# A minibinder on a helical face of a Sel1 repeat protein

The surface covered by the binder was a helical patch of nonpolar side chains, edged by polar ones and adjoined by a short loop. It belonged to a Sel1 repeat family protein from Stenotrophomonas, possibly a single domain of it. The structures were modelled rather than measured, so every effect on binding is a prediction.

Target: MTREQFLADQQRRSLLSTDRTLEECAALPAGAIGDAAKWLAEAAEGGDAYAQLTYFNYADLIVGPPKEQLRSPDRVEEFNANSMRYLLGLADQRIPEAFDSLSSAYELGIITPKDVVRAYAYKKAAGDIAPTPGNERALQIMAKGMTHEQISKAKQLAPQLAQRSVK

Starting binder, 64 residues: MSKKEEKLEEVYKAYRQGYSLEYLVEELPLTEEQKKEAKKIIENSKSNFEAFYKLIEYFDKILD

Folding the sequences together gives this model.
């Protein structure tokens, strides 16, 4: 794992954590938390690309703290579905960051069913669209948990994902 | 908040961070029979999401 991958993973884990998000929000006036949630949800639904790209990071803001999420599986399922819908729409527009996020989503199996073939394919497609340092190393790390057949299928899928039309 | 509620929240946080359901089962103070039941829930579920909430229902019944 590269230093960039480690730092990005730590930030992603921290953003998914309820404690950091709630602490940052607690520094705001009481009404500001509700306003932030409304702003993000409205922006994402209205088509704002940045809001759509970041939406999946904010379960604690949109649904609520872990206690609320535990008691509200339907709200969490809706949040996960919206997250995937937004990321898939951005991938259709060939936004490379959305490919990286979809790769992580399919690898972890939290907001969508785990699919290591799609996880690898989206990571490879991201690099094909927008080459970045460390992409090949990330693919090598992912491949360690995959069969040769899975890797072959992912490599066949990647160019199809990278060819999505722009609206 | 109860001690059980706190433990379930800790389990949820680990789940959302990407810890596997199998890892969570092995790290909880469960009997071998309870671990077998939890693993059946995981095996019979279509997704981590479905499995997780079924496991939470099970843990809610067996934890103090």

The binder's helix 1 lay along the target's P66, K67, Q69 and L70 and reached N80 and I110. Its helix 4 covered the target's L70, P73, V76 and E77. Each design was made from the incumbent, the best sequence so far, and compared with it. All changes were to the binder.

## The polar rim and the surface around the target's P73

The first design was E5Q+R16K. E5 had formed a salt bridge with the target's K67, while R16 had hydrogen-bonded to its N80 and rested against I110. The modelled interaction was about as strong as before, and the starting binder remained the incumbent. Q5 only grazed K67 and L70, and K16 found a hydrogen bond to Q69. The original polar links may have contributed little, or the new bond may have offset their loss.

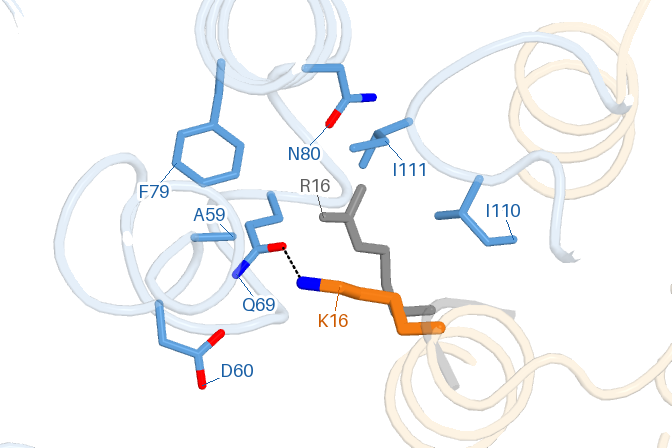
R16K near the target's Q69, N80 and I110, with the old side chain in gray, the new one in orange and target residues in blue. Dashes in these pictures mark polar contacts in a single prediction; a bond that most other predictions lack is treated as absent in the text.

In E9I+Y53F, the outgoing glutamate had leaned on the target's K67, and the tyrosine had covered L70 and P73 while hydrogen-bonding to the backbone of Q69. The modelled interface improved, and both changes were carried forward. I9 still met K67, and F53 kept the ring contacts without the hydrogen bond. Nonpolar side chains may have suited these spots, since even lysine offers a hydrocarbon stem, but neither change was tested alone.

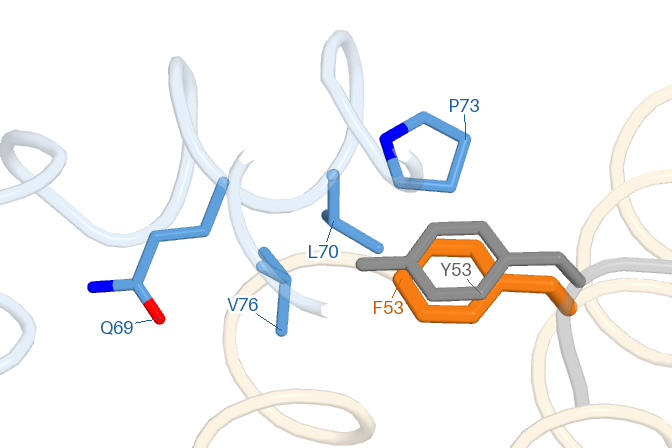
Y53F beside the target's Q69, L70 and P73.

K13R+F49A replaced a lysine lying against the target's P66 and a ring spanning its P73, V76 and E77. The result was a large predicted loss. R13 scarcely reached P66, and A49 had no stable contact. A methyl group could hardly cover the same surface as a phenyl ring, though the arginine may also have cost something.

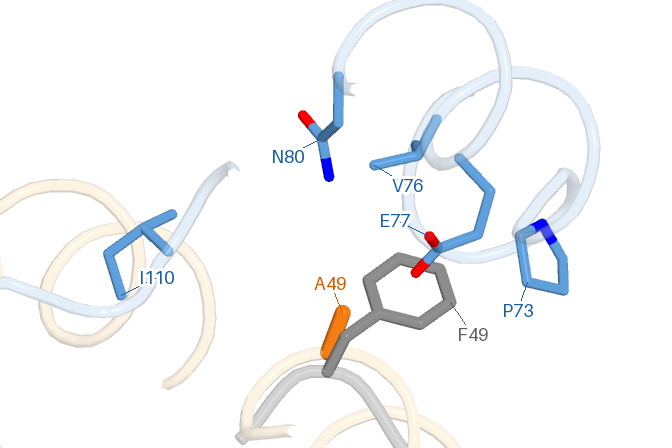
F49A with the target's P73, V76 and E77.

## Helix 1, from the target's P66 to its loop

I9Y+Y12V+R16K altered I9, which touched the target's K67, and R16, at N80 and I110. Between them, Y12 had lain across P66, Q69 and L70, with a hydrogen bond to Q69. The combination was computed to be strongly unfavorable, and the binder could not be placed reliably. R16K had been tolerated in the first design, so suspicion fell on the added bulk at 9 or the missing ring at 12.

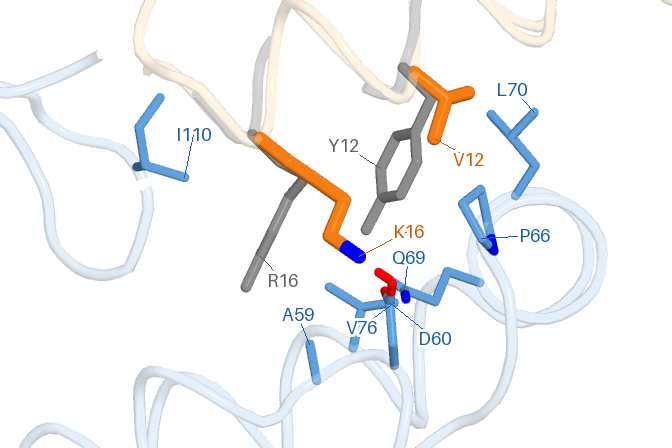
R16K and Y12V, overlaid on the earlier pose, near the target's P66, Q69, L70 and I110.

Y12F+Y15I+F49E involved Y12 and F49 again, along with Y15, which rested on the target's I110. By the model, this design was far less likely to bind, and its position was uncertain. It gave up a hydroxyl at 12 and rings at 15 and 49, and put an acid where it might face the target's E77. Any of these could have contributed.

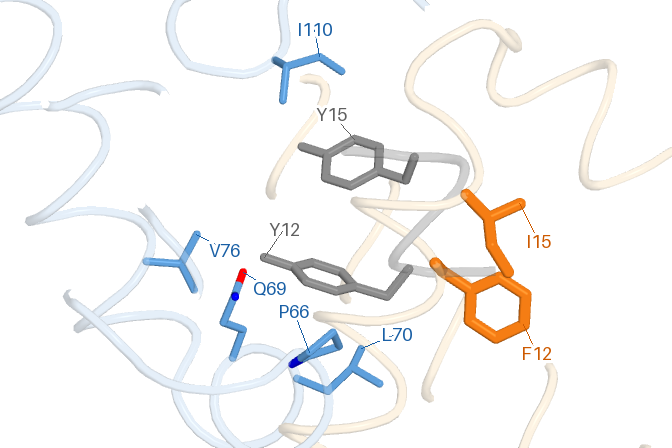
Y12F and Y15I, superimposed on the earlier pose, with the target's P66, Q69, L70 and I110.

Of the residues replaced in V11L+K13I+S47D, only K13 had touched the target consistently, at P66. This design brought a predicted gain and became the incumbent. I13 kept the P66 contact, D47 reached the target's P113, and L11 stayed clear of the interface, while the binder's N48 lost its hydrogen bond to the backbone of G109. Isoleucine plausibly suited the nonpolar proline ring, and aspartate may have steadied the start of helix 4, but their shares could not be separated.

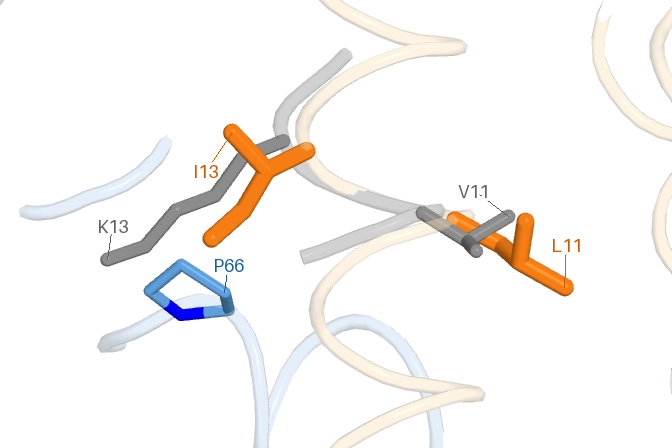
K13I and V11L, with the target's P66.

## Around the target's L70

L8H+F53M changed a leucine that just brushed the target's L70 and the ring covering L70 and P73. The modelled interaction became much weaker. H8 still brushed L70, and M53 touched L70 but not P73. The binder's E5 lost its salt bridge, R16 left N80 and I110 to pair with the target's D60, and N48 returned to G109. A flexible methionine may have seated the helix less well than a flat ring, although the histidine could share the blame.

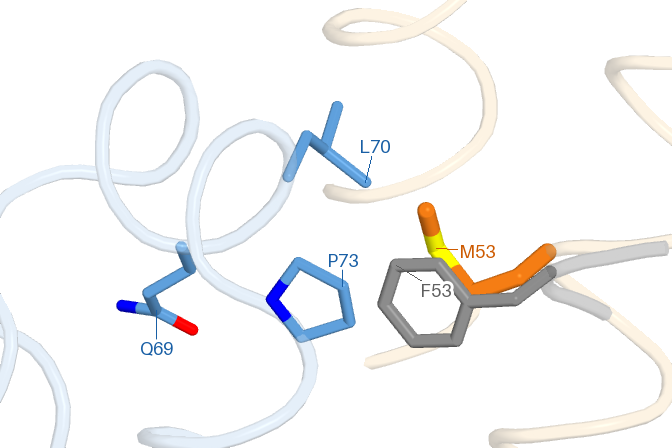
F53M near the target's Q69, L70 and P73.

Y12K+I56G exchanged two residues that both bore on the target's L70, with Y12 also contacting P66 and Q69. The modelled interface deteriorated sharply, leaving no dependable arrangement of the chains. The changes probably uncovered L70, and glycine may also have loosened helix 4.

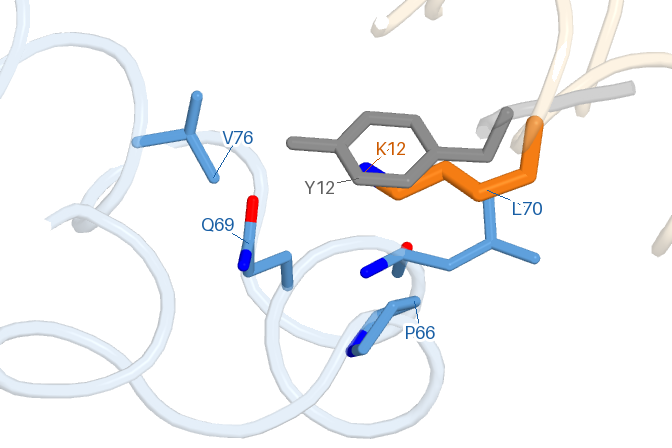
Y12K, laid onto the earlier pose, beside the target's P66, Q69 and L70.

N48E+F49E+F52I concerned N48, lightly touching the target's L108 and G109, F49 over P73, V76 and E77, and F52 against L70. A large loss was predicted, with the binding geometry unresolved. Removing two rings while adding two acids near E77 probably made helix 4 a poor match.

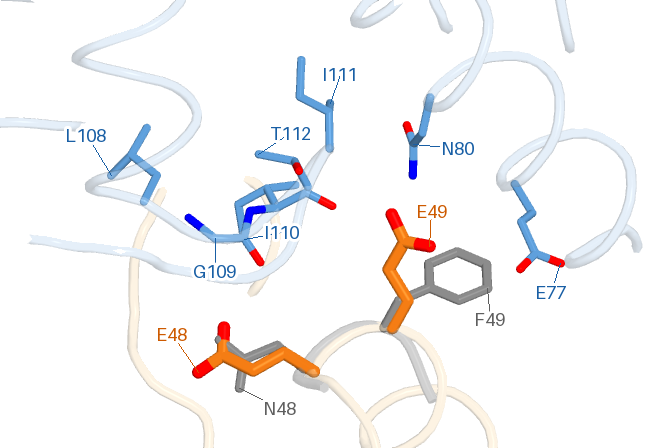
F49E and N48E, overlaid on the earlier pose, near the target's E77, L108 and G109.

In L8F+L28V, L8 had only skimmed the target's L70, and the loop residue L28 had made no lasting contact. Predicted binding hardly moved, so the incumbent stood. F8 skimmed L70 in turn and V28 stayed away, suggesting that the larger ring found little extra surface.

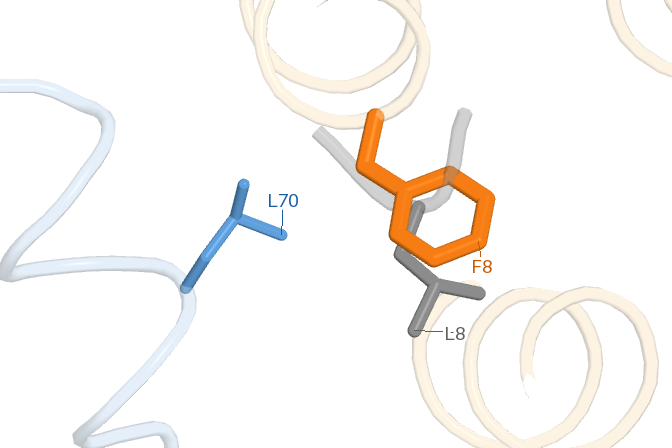
L8F beside the target's L70.

K7L+L8F+A14M combined the same marginal position with K7 and A14, neither of which had engaged the target. The changes were computed to be roughly neutral and were not kept. L7 and M14 made no steady contact, F8 stayed peripheral, and the binder's I56 slipped off L70. Added nonpolar bulk apparently did little when it failed to reach the target.

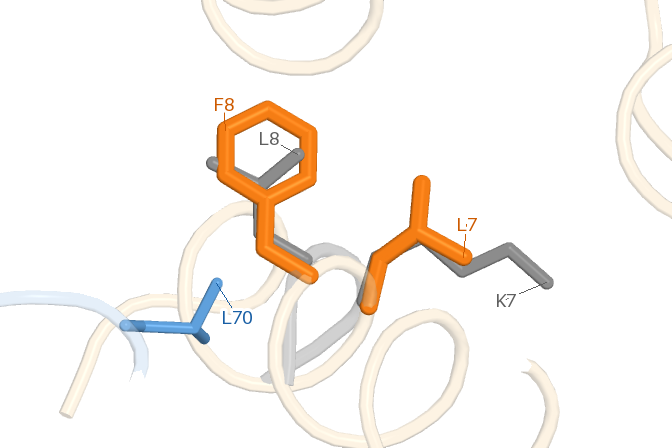
L8F and K7L, with the target's L70.

## The aromatic faces of both helices

I13V+Y15P+F49Y altered the contacts with the target's P66, its I110 and its P73, V76 and E77 patch, respectively. The modelled interaction grew far weaker, and no trustworthy complex emerged. Proline probably disrupted helix 1, so the result said little about the extra hydroxyl at 49.

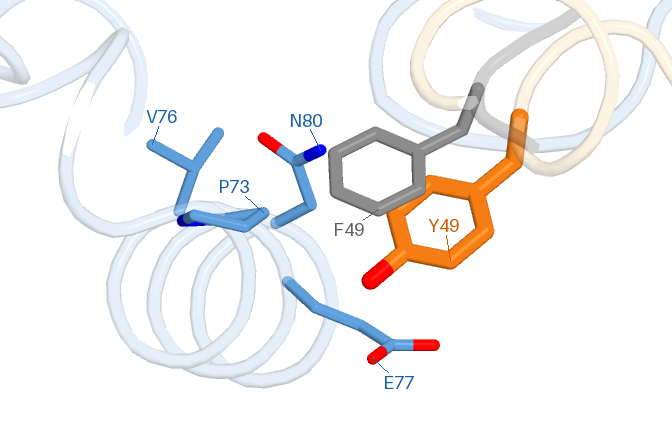
F49Y, set on the earlier pose, with the target's P73, V76 and E77.

Y12V+F49S+F52W replaced Y12, beside the target's P66, Q69 and L70, F49, over its P73, V76 and E77, and F52, also on L70. This was computed to be highly unfavorable, with no well-defined placement. A larger ring at 52 evidently could not make up for small side chains at 12 and 49, and may itself have crowded the interface.

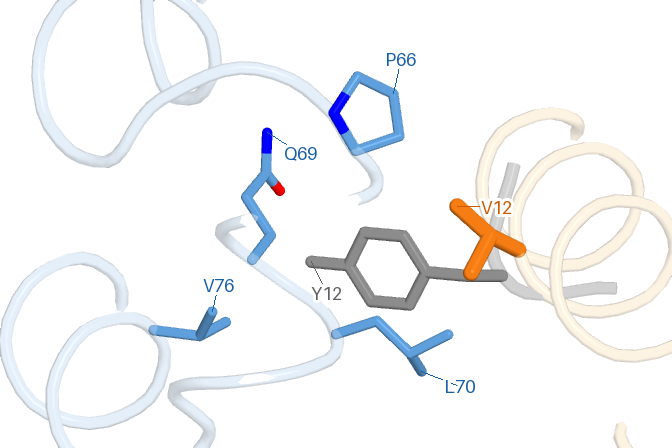
Y12V, superimposed on the earlier pose, near the target's P66, Q69 and L70.

Y12H+Y15H swapped the tyrosines at the target's P66, Q69 and L70 and at its I110 for another aromatic residue. By the model, binding became much less likely. Yet the histidines kept the same partners, including the hydrogen bond to Q69, so the contacts did not explain the loss. Smaller, more polar rings may have buried nonpolar surface less effectively.

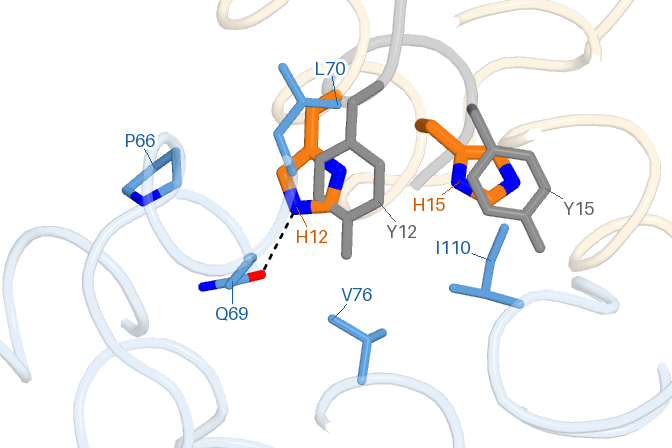
Y12H and Y15H with the target's P66, Q69, L70 and I110.

L8G+F53W changed the light contact with the target's L70 and the ring over L70 and P73. The modelled interface deteriorated. G8 stayed marginal, while W53 kept both partners and hydrogen-bonded to the backbone of L70. The binder's N48 regained its bond to G109, but I56 lost L70. The extra hydrogen bonds may have been outweighed by crowding from tryptophan or by a more flexible helix 1.

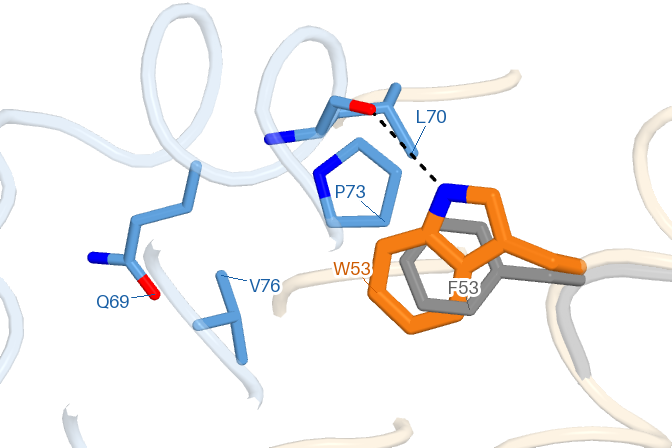
F53W near the target's Q69, L70 and P73, with the old binder laid onto the new pose.

## The target's loop and helical patch

D47V+N48S replaced D47, against the target's P113, and N48, which grazed L108 and G109. The predicted loss was large. V47 made no persistent contact, S48 just reached G109, and the binder's R16 lost its hydrogen bond to N80. The original pair may have positioned the start of helix 4, a job for which aspartate is well suited and valine is not.

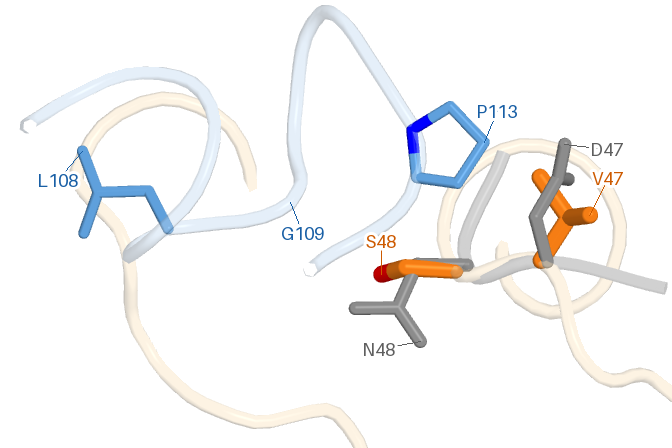
N48S and D47V beside the target's L108, G109 and P113.

Y12D+D47E changed the tyrosine at the target's P66, Q69 and L70 and the aspartate at its P113. The modelled interaction weakened greatly, and the docking became uncertain. A short, charged side chain probably made a poor cover for proline and leucine, though the longer acid at 47 may also have mattered.

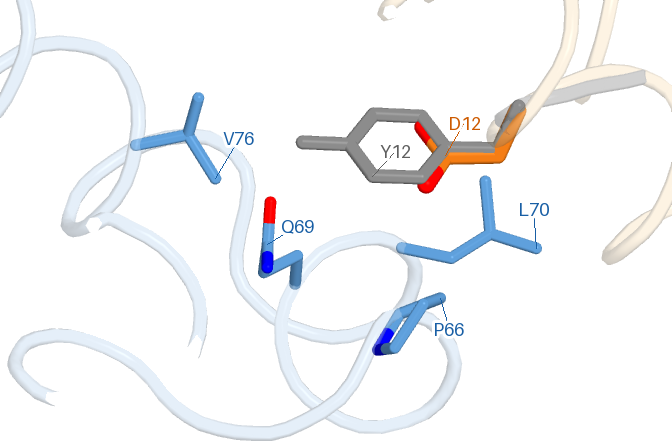
Y12D, overlaid on the earlier pose, with the target's P66, Q69 and L70.

R16P+F53R removed the arginine at the target's N80 and I110 and the ring on its L70 and P73. The pair was computed to be very unfavorable and gave no convincing bound position. Proline could have distorted helix 1, while arginine brought charge to a nonpolar surface.

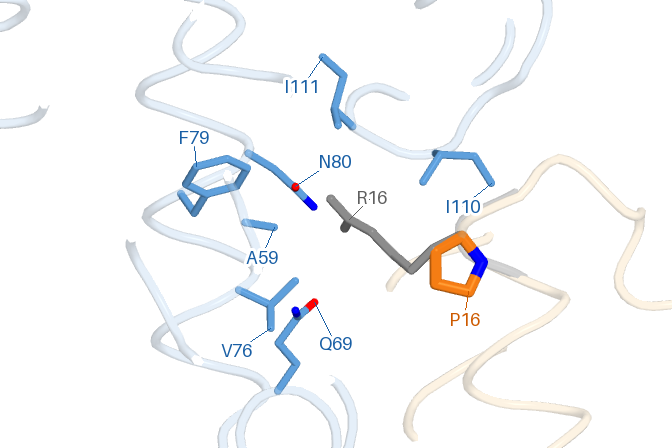
R16P, laid onto the earlier pose, near the target's F79, N80 and I110.

E5Q+Y12F+I56L involved E5's salt bridge to the target's K67, Y12's contacts and hydrogen bond to Q69, and I56's contact with L70. These conservative changes gave a large predicted loss, and the binder could not be located with confidence. E5Q had been tolerated earlier alongside R16K, which pointed tentatively to the missing hydroxyl at 12 or the altered branching at 56.

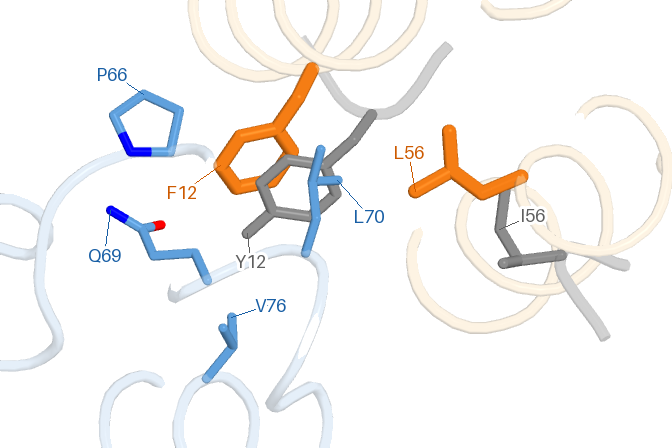
Y12F and I56L with the target's P66, Q69 and L70.

## What the target wanted

The best design overall carried E9I+V11L+K13I+S47D+Y53F. Its interface was modelled with confidence, and it was predicted to bind far better than the starting binder.

Final binder: MSKKEEKLIELYIAYRQGYSLEYLVEELPLTEEQKKEAKKIIENSKDNFEAFFKLIEYFDKILD

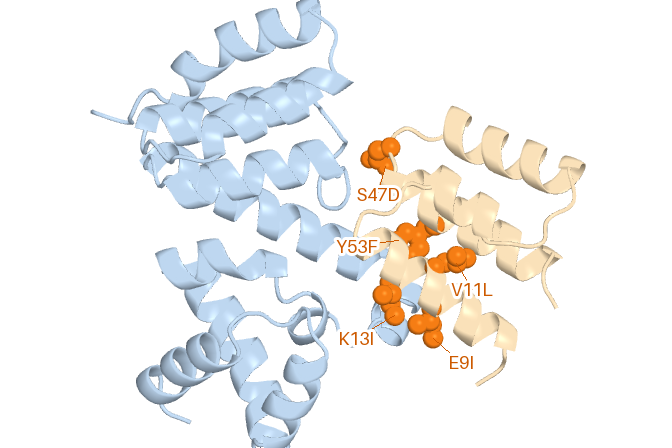
The whole final complex, with the target in pale blue, the binder in pale orange and side chains that differ from the start as orange spheres.

The predictions favored aromatic cover of the target's helical patch. The binder's Y12 spanned P66, Q69 and L70 and hydrogen-bonded to Q69, while F49 covered P73, V76 and E77. Every design that changed either suffered a large predicted loss, though always with other changes present. F52, F53 and I56 completed the nonpolar surround of the target's L70.

At the edges, the model favored designs with isoleucine at 9 and 13, against the target's K67 and P66, tyrosine at 15 against I110, and aspartate at 47, next to N48, against P113. The polar links of the binder's E5 and R16 appeared more negotiable, and extra nonpolar bulk at 7, 8 and 14 brought no computed benefit.

The predictions argued against small or charged replacements for the interface rings, and against proline or glycine within the contacting helices. They also gave no reason to pursue hydrogen bonds at the expense of fit, since both improved designs lost one.